The target is F0F1 ATP synthase subunit epsilon from Oceanidesulfovibrio.

Target sequence: MHVRILLPEKVLAEHDGVAKVNGEALDGGFCLKPRHVDYVAVLGTGLVSITTDQGEEIFYAVAEGMVVKHGDEVRFAVRDGAGGSDLGRLREVIKERFAERDNDEIQAKSIAWKMEAGFIRRLMELERGY

Starting nanobody, numbered sequentially along the chain: QVQLVESGGGLAKPGGSLRLSCVATGTIKKIEIMGWYRQAPGKDRELVAEITSDGSTNYADSVKGRFTISRDDAKNAVYLQMSDLKSEDTAVYYCNIFALIKTRVTDAFGLYWGQGTRVTVSS

Predicted starting complex, target first:
């Protein structure tokens, strides 16, 4: 799969050779893979993970928007987002996600999503001193 | 691409010691969190210990006082000194890192797991 994360004024991320994309839509978690059916969802503030064909798992924070899978193309069109180089904005997007969600709801989701939530909490704990 | 190479697992007797090592290689800008998880047969994977880039540590209650995590940023390495080993410590131990990496477009955080090293504690 080819994955792009688009902001109003720039491309935040672009990845080739993607094996899966995990995220959280307003109606539940999703996992997009090659040869899966086309998909469209509305996104709130949350975390997106991209797993490459080489097994790398790479994370971005996104604000409200949409994700569209059309064939082998996956596009996120979001109001805002952050990668690692904009750590302050990444933290703010992640804080908003946790403020919006019940811990019990997070724990009821898939094991993969629970592991991501655990790392989100650790990242926020790390960055308090920054 | 980032690769994790684990070593130091094996067989130990109760009360014995082992030292696990994990070295990260590849295009890494900074490793923020290094850690060890373990999974015993029929159980969920659990955190054992982790260490942040500023040296702060976190341990599972079951290993506090017995295990010590440390890191060497010059080598991109993390270590787990295991002492006073118990049969309950028998598991596959996984190295895990959370790191800032370069992508084509921007820097991003990546999560990486080792293949695991087996630790067996039996009399």
């Amino acid at each position: 799969m080819h994955v792009r994360i688009l902001l109003p004024e720039k491309v935040l991320a672009e990845h080739d050779g993607v094996a899966k994309v995990n995220g959280e839509a307003l109606d539940g978690g999703f996992c997009l893979k090659p040869r899966h059916v086309d998909y469209v969802a509305v996104l709130g503030t949350g975390l997106v993970s991209i797993t490459t064909d080489q097994g790398e798992e790479i994370f971005y924070a996104v604000a409200e928007g949409m994700v569209v899978k059309h064939g082998d193309e996956v596009r996120f069109a979001v109001r805002d987002g952050a990668g690692g180089s904009d750590l302050g904005r990444l933290r703010e997007v992640i804080k908003e996600r946790f403020a919006e969600r019940d811990n019990d709801e997070i724990q009821a989701k898939s094991i993969a999503w629970k592991m991501e939530a655990g790392f989100i909490r650790r990242l926020m704990e790390l960055e308090r001193g920054y | 691409q980032v690769q994790l190479v684990e070593s130091g697992g094996g067989l130990a007797k109760p009360g014995g010691s082992l030292r696990l090592s994990c070295v990260a290689t590849g295009t890494i800008k900074k490793i923020e969190i290094m850690g060890w998880y373990r999974q015993a047969p029929g159980k969920d994977r659990e955190l054992v210990a982790e260490i942040t880039s500023d040296g702060s540590t976190n341990y599972a209650d079951s290993v506090k006082g017995r295990f010590t995590i440390s890191r060497d940023d010059a080598k991109n390495a993390v270590y787990l000194q295991m002492s006073d080993l118990k049969s309950e410590d028998t598991a596959v131990y996984y190295c895990n890192i959370f790191a800032l990496i370069k992508t084509r477009v921007t820097d991003a955080f990546g999560l990486y797991w080792g293949q695991g090293t087996r630790v067996t504690v039996s009399s």

All structures and binding effects described here are computed predictions, not measurements.

Mutant 1 changes the starting nanobody, the first template, in CDR3: L to Q at position 100 and A to S at position 108. The pair is predicted to be severely damaging. In the template, L100 rests against target G84 and A108 against target Y60, but the mutant cannot be placed with confidence. Both mutations make nonpolar contact residues polar, and their effects cannot be separated.

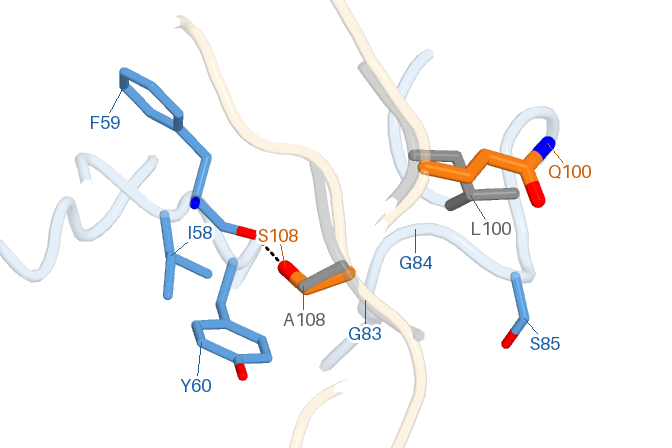
L to Q at position 100 and A to S at position 108 near target Y60 and G84, with old side chains gray, new ones orange and target residues blue. In every panel, a dashed line is a polar contact in that particular model; the description keeps to bonds found in a majority of the models.

Mutant 2 carries A to V at position 108 alone, and predicted binding is greatly reduced. The alanine's contact with target Y60 gives way to an uncertain binding mode. Valine is still hydrophobic, so its extra bulk and branching are the likelier problem.

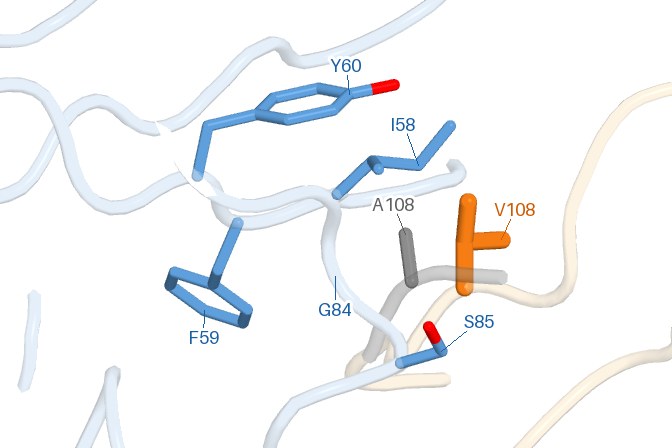
A to V at position 108, with target I58, F59 and Y60.

In mutant 3, A to W at position 108 is predicted to be highly damaging. An indole could in principle stack on target Y60, yet no reliable complex emerges. Together with valine, this suggests room for little more than a methyl group.

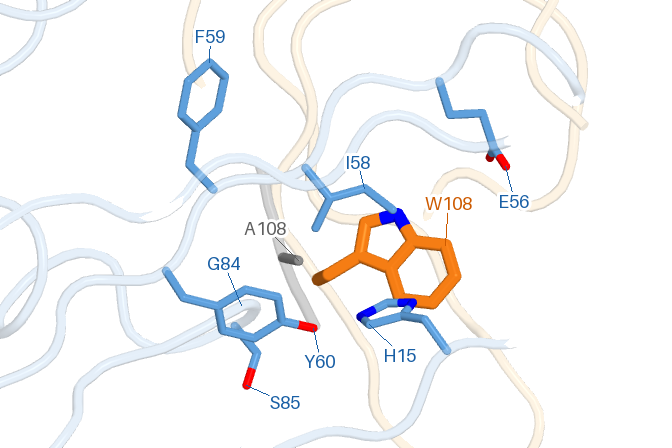
A to W at position 108, with target H15, I58 and Y60.

Mutant 4 combines L to Y at position 100 with A to V at position 108, and predicted binding is sharply reduced. The model again finds no convincing placement, so the fate of the contacts with target G84 and Y60 is unknown. V108 does this by itself, which shows only that Y100 offers no rescue.

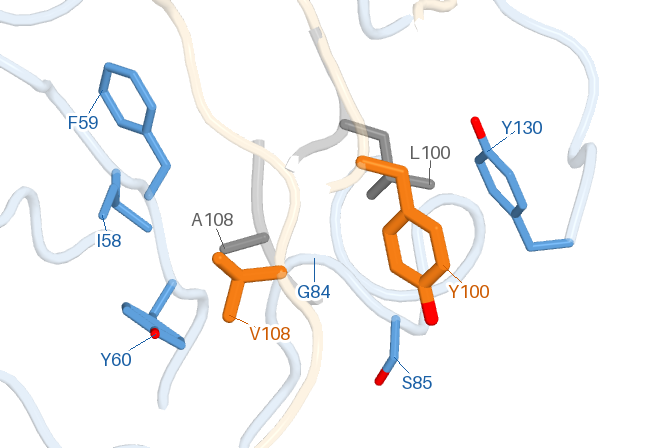
L to Y at position 100 and A to V at position 108, with target Y60 and G84.

Mutant 5 has E to D at position 50, in CDR2, and G to N at position 110, in CDR3. Predicted binding is greatly reduced. Template E50 forms a salt bridge with target R122, while G110 only grazes target E57 and I58. The shorter acid may fall short of its partner, or asparagine may crowd the target strand; with no trustworthy pose, neither idea can be checked.

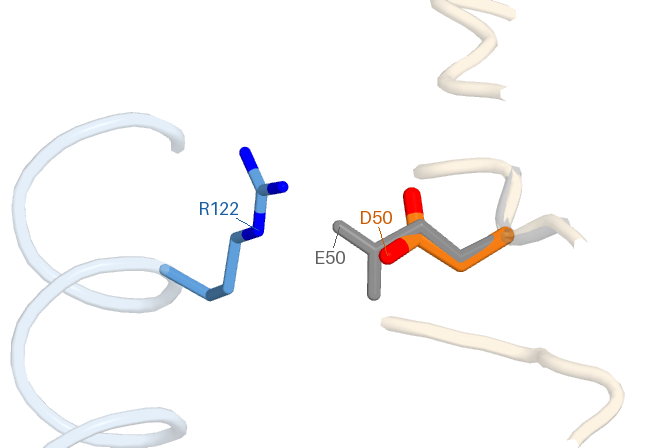
E to D at position 50 beside target R122, with the mutant laid onto the template's pose.

Mutant 6, V to Y at position 105, is predicted to be advantageous. The valine lies against target A13 and E14. Tyrosine keeps both contacts, reaches V11 and adds a hydrogen bond to E14, so a broad ring with a polar tip seems to suit this partly nonpolar, partly acidic strand. Elsewhere, binder Y37 gains a hydrogen bond and binder E50 a salt bridge to target R121, while binder R104 gives up its salt bridge with target D16. This mutant becomes the template.

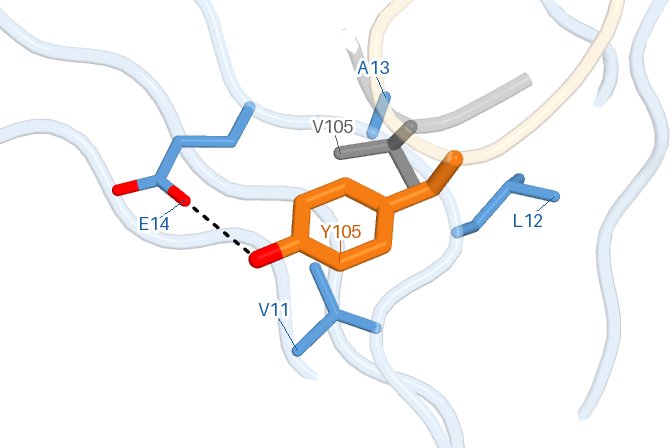
V to Y at position 105, along target V11, L12, A13 and E14.

Mutant 7 brings E to I at position 32, in CDR1, and Y to P at position 112, in CDR3. These are predicted to be severely damaging. Template E32 touches target L126, and Y112 both lies against and hydrogen-bonds to target E56; the mutant's placement is unresolved. Proline cannot make that hydrogen bond and might distort the adjoining backbone pairing of binder L111 with target E57, though I32 could also contribute.

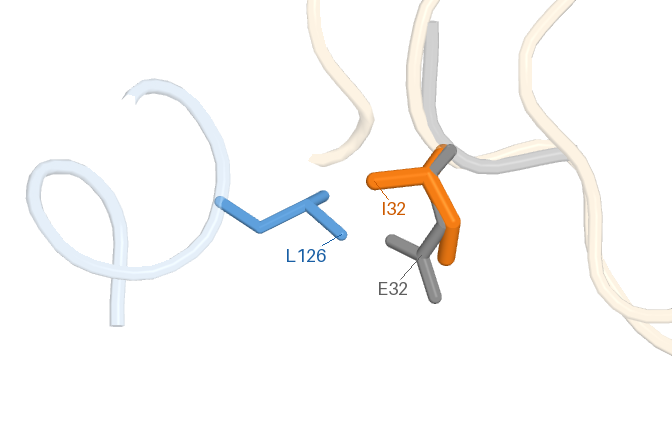
E to I at position 32 beside target L126, with the mutant superposed on the template's pose.

With R to Y at position 104 and D to Y at position 107, mutant 8 has greatly reduced predicted binding. In the current template R104 forms a salt bridge with target E14, whereas Y104 finds no lasting partner. Y107 preserves the aspartate's backbone hydrogen bond to target G84 and its contact with S85. Binder Y37 also loses its bond to target R121. The missing charge pair is a plausible cause, although it is not isolated.

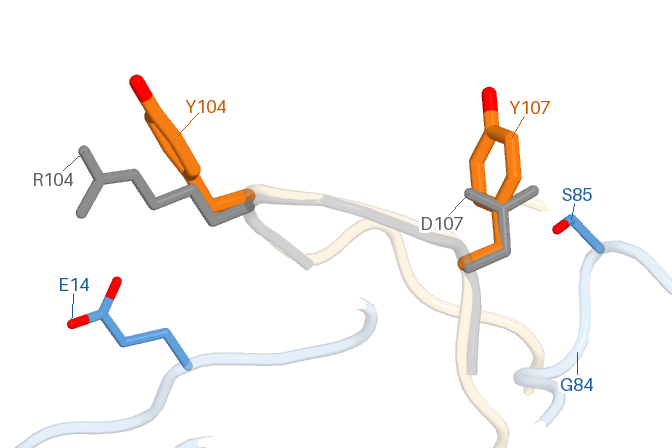
R to Y at position 104 and D to Y at position 107, with target E14, G84 and S85.

Mutant 9 pairs N to Q at position 96 with T to Y at position 106, and is predicted to be damaging. N96 hydrogen-bonds to target R122, but the longer glutamine makes no stable contact. Y106 keeps the threonine's contact with target L12 and reaches K10, while losing the hydrogen bond to S85. Both links to target R121 also go. The added contact appears not to repay the lost polar bonds.

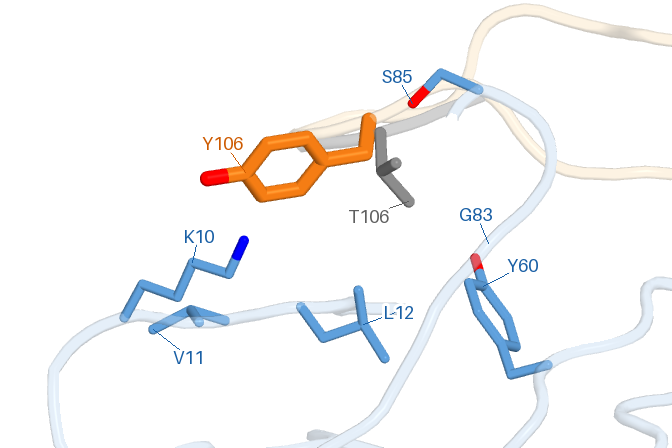
T to Y at position 106, with target K10, L12 and S85.

For mutant 10, R to K at position 104 and A to D at position 108, predicted binding is strongly reduced. No dependable complex is available to compare with the template's R104 salt bridge to target E14 or its A108 contact with target Y60. Lysine retains the charge, whereas aspartate puts a charged group where larger residues have already fared badly, making D108 the stronger suspect.

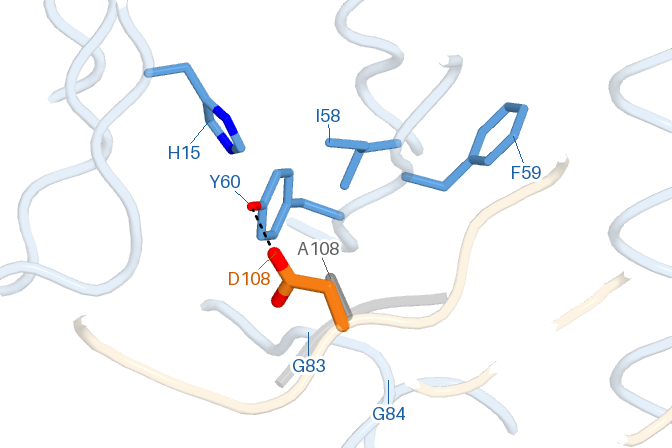
A to D at position 108, with target I58, F59 and Y60.

Mutant 11, L to A at position 100, is predicted to be tolerated, with binding about unchanged. Alanine still touches target G84, so leucine's extra carbons appear dispensable. Binder E32, T52 and F98 pick up contacts with target L87, L126 and L90 respectively, while both links to target R121 and the F98 contact with R122 disappear. With no net gain, the template keeps L100.

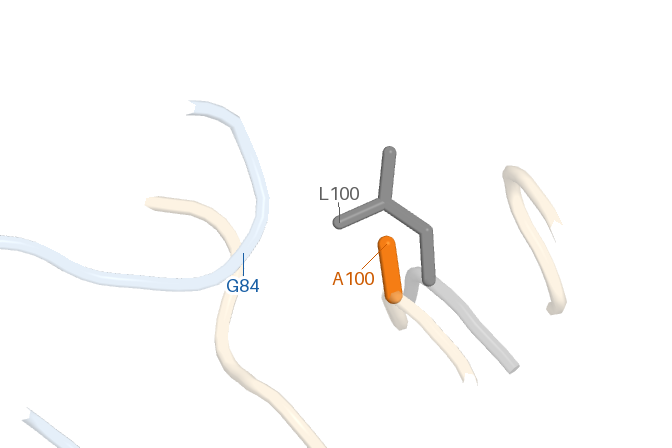
L to A at position 100, next to target G84.

In mutant 12, T to S at position 103 reduces predicted binding. Threonine leans on target H15; serine, one methyl smaller, hydrogen-bonds to target Y60 instead. Farther away, binder Y37 loses its bonds to target R121 and R122, and E50 its salt bridge to R121. The methyl may help seat the loop against H15, and the new hydrogen bond does not compensate.

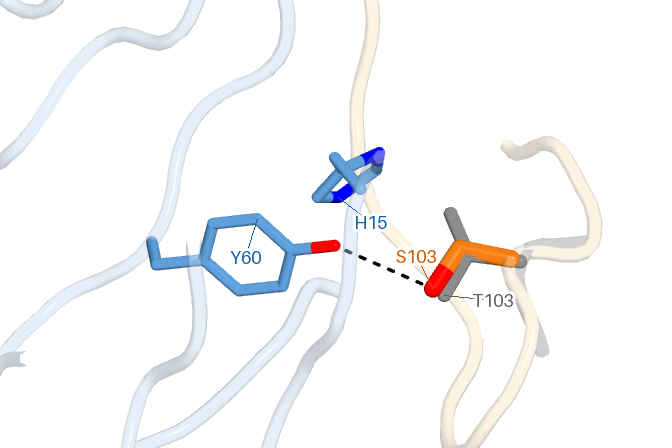
T to S at position 103, with target H15 and Y60.

Mutant 13 carries Y to I at position 105 and D to S at position 107, which together are predicted to be damaging. Isoleucine touches target A13 and E14, as the original valine did, but lacks tyrosine's V11 contact and E14 hydrogen bond. S107 holds the backbone bond to target G84 but no longer touches S85. The nanobody shifts and loses its links to target R121, and either mutation could be responsible.

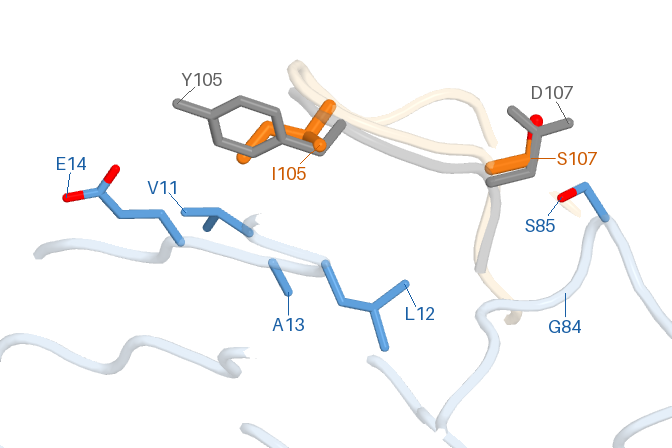
Y to I at position 105 and D to S at position 107, with target V11, A13, E14, G84 and S85.

Predicted binding is greatly reduced in mutant 14, which has T to V at position 103 and R to Y at position 104. Valine keeps threonine's contact with target H15, but Y104 merely brushes E14 where arginine formed a salt bridge. Binder Y112 also loses its hydrogen bond to target E56. Both mutants containing Y104 fare very poorly, which points toward the lost charge, although each has a second mutation.

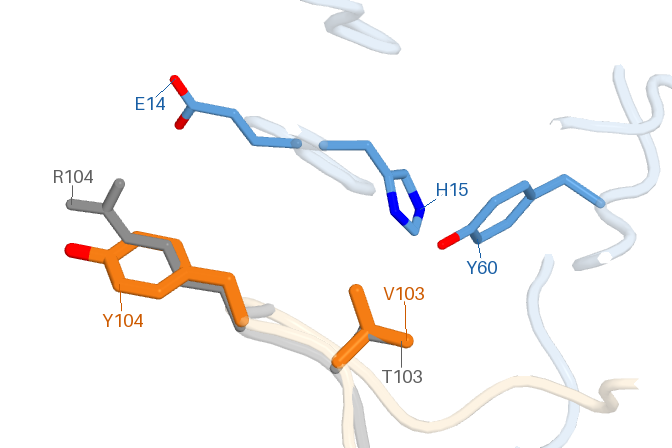
T to V at position 103 and R to Y at position 104, with target E14 and H15.

Mutant 15, G to Y at position 110, is predicted to be damaging. Glycine scarcely meets target E57, while tyrosine lies against E56 and I58. That added surface comes with losses on a target helix: binder Y37 and E50 let go of R121, and binder N96 of R122. The ring may be too large to fit without displacing the rest of the nanobody.

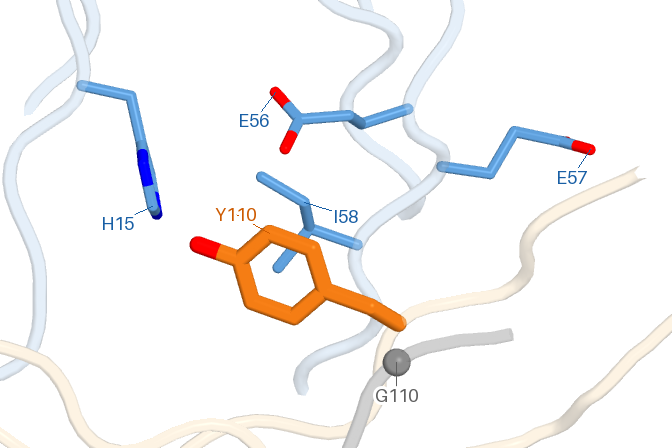
G to Y at position 110, with target E56, E57 and I58.

Mutant 16 introduces I to F at position 101 and Y to L at position 105, and predicted binding is reduced. F101 contacts target I58 just as isoleucine does. L105 covers target V11 through E14, now including L12, but has no hydroxyl to bond with E14. The hydrogen bond from binder Y112 to target E56 is lost too. Nonpolar coverage may be no substitute for tyrosine's polar tip, though F101 could share the blame.

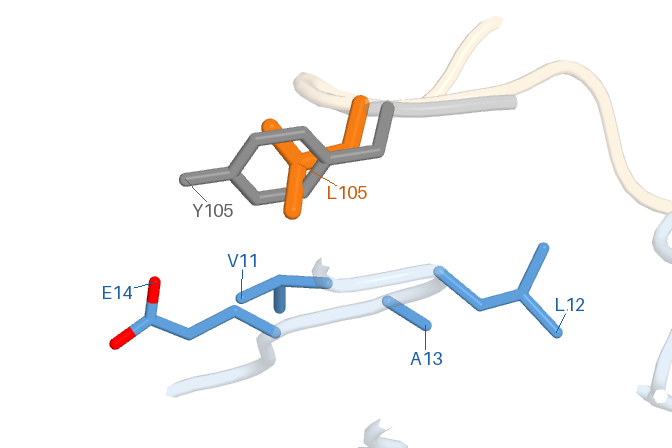
Y to L at position 105, along target V11, L12, A13 and E14.

In mutant 17, F to Y at position 109 and G to A at position 110 are predicted to be advantageous. Y109 retains the backbone hydrogen bond to target F59 and the contacts with G84, L87 and L126, but drops those with L90, F119 and L123. A110 sets a methyl against target I58, where glycine offers no side chain. It may fill a small gap and stiffen the paired backbone, but neither mutation is tested alone. Both are carried into the new template.

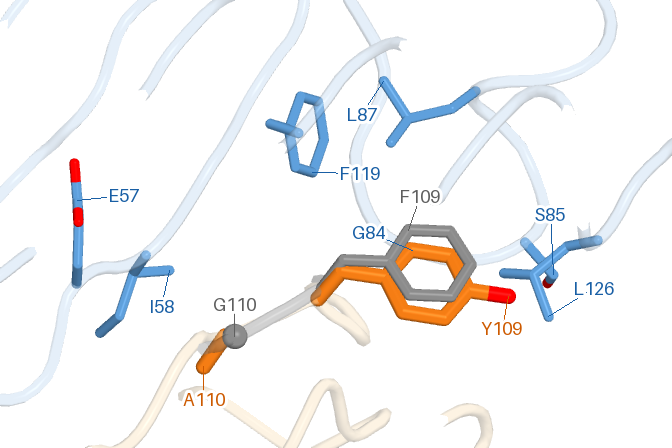
F to Y at position 109 and G to A at position 110, with target I58, G84, L87 and L126.

Mutant 18, A to H at position 110, is predicted to be severely damaging. Histidine keeps the contact with target I58, and also touches and hydrogen-bonds to E56. However, the nanobody moves: binder E32 leaves target L126, and binder I33 and N96 leave R122, although E50 gains a salt bridge to that arginine. As with tyrosine here, a ring seems to win local contacts at the expense of the overall fit.

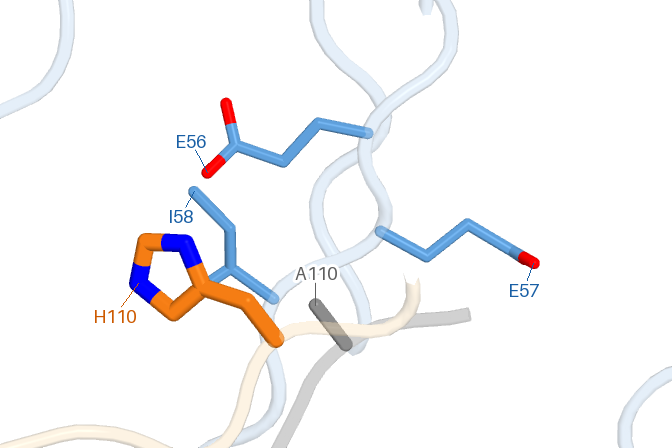
A to H at position 110, with target E56, E57 and I58.

The best design overall is mutant 17, carrying V to Y at position 105, F to Y at position 109 and G to A at position 110. Its interface is modelled with confidence, and predicted binding is greatly improved over the start.

Final sequence: QVQLVESGGGLAKPGGSLRLSCVATGTIKKIEIMGWYRQAPGKDRELVAEITSDGSTNYADSVKGRFTISRDDAKNAVYLQMSDLKSEDTAVYYCNIFALIKTRYTDAYALYWGQGTRVTVSS

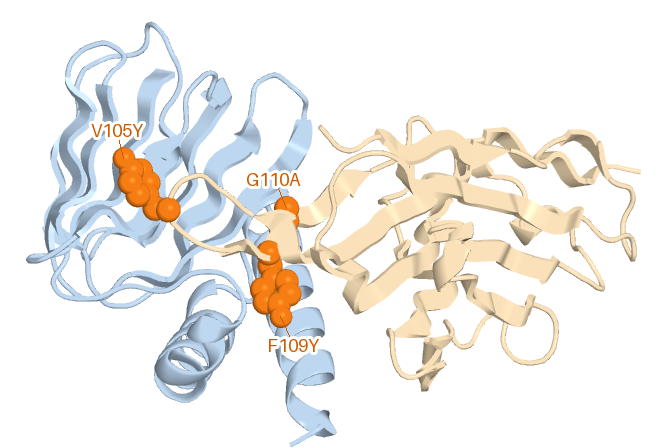
The final complex, with the target pale blue, the nanobody pale orange and side chains that differ from the start as orange spheres.

The predictions favor a CDR3 that lies along the target's strands, with the backbones of binder positions 107, 109 and 111 bonded to target G84, F59 and E57. Within this stretch they favor alanine at 108 against target Y60, an aromatic at 109 near L87 and L126, a small residue at 110 against I58, and tyrosine at 112 beside E56. Along target V11 to H15, the preferred binder residues are T103, a positive R104 paired with E14, and Y105, which supplies both surface and a hydrogen bond. Binder position 100 accepts leucine or alanine.

On the helical side, the best model meets target R121 and R122 with the polar binder residues Y37, E50 and N96, sets F98 against target F119 and L126, and pairs D44 with target K114, though none of these binder residues is mutated alone. The predictions argue against anything larger than alanine at 108, bulky rings at 110 and trimming T103 to serine, and more tentatively against removing the charge at 104 or placing proline at 112. They favor added contacts that leave the nanobody seated on both the strands and the helix.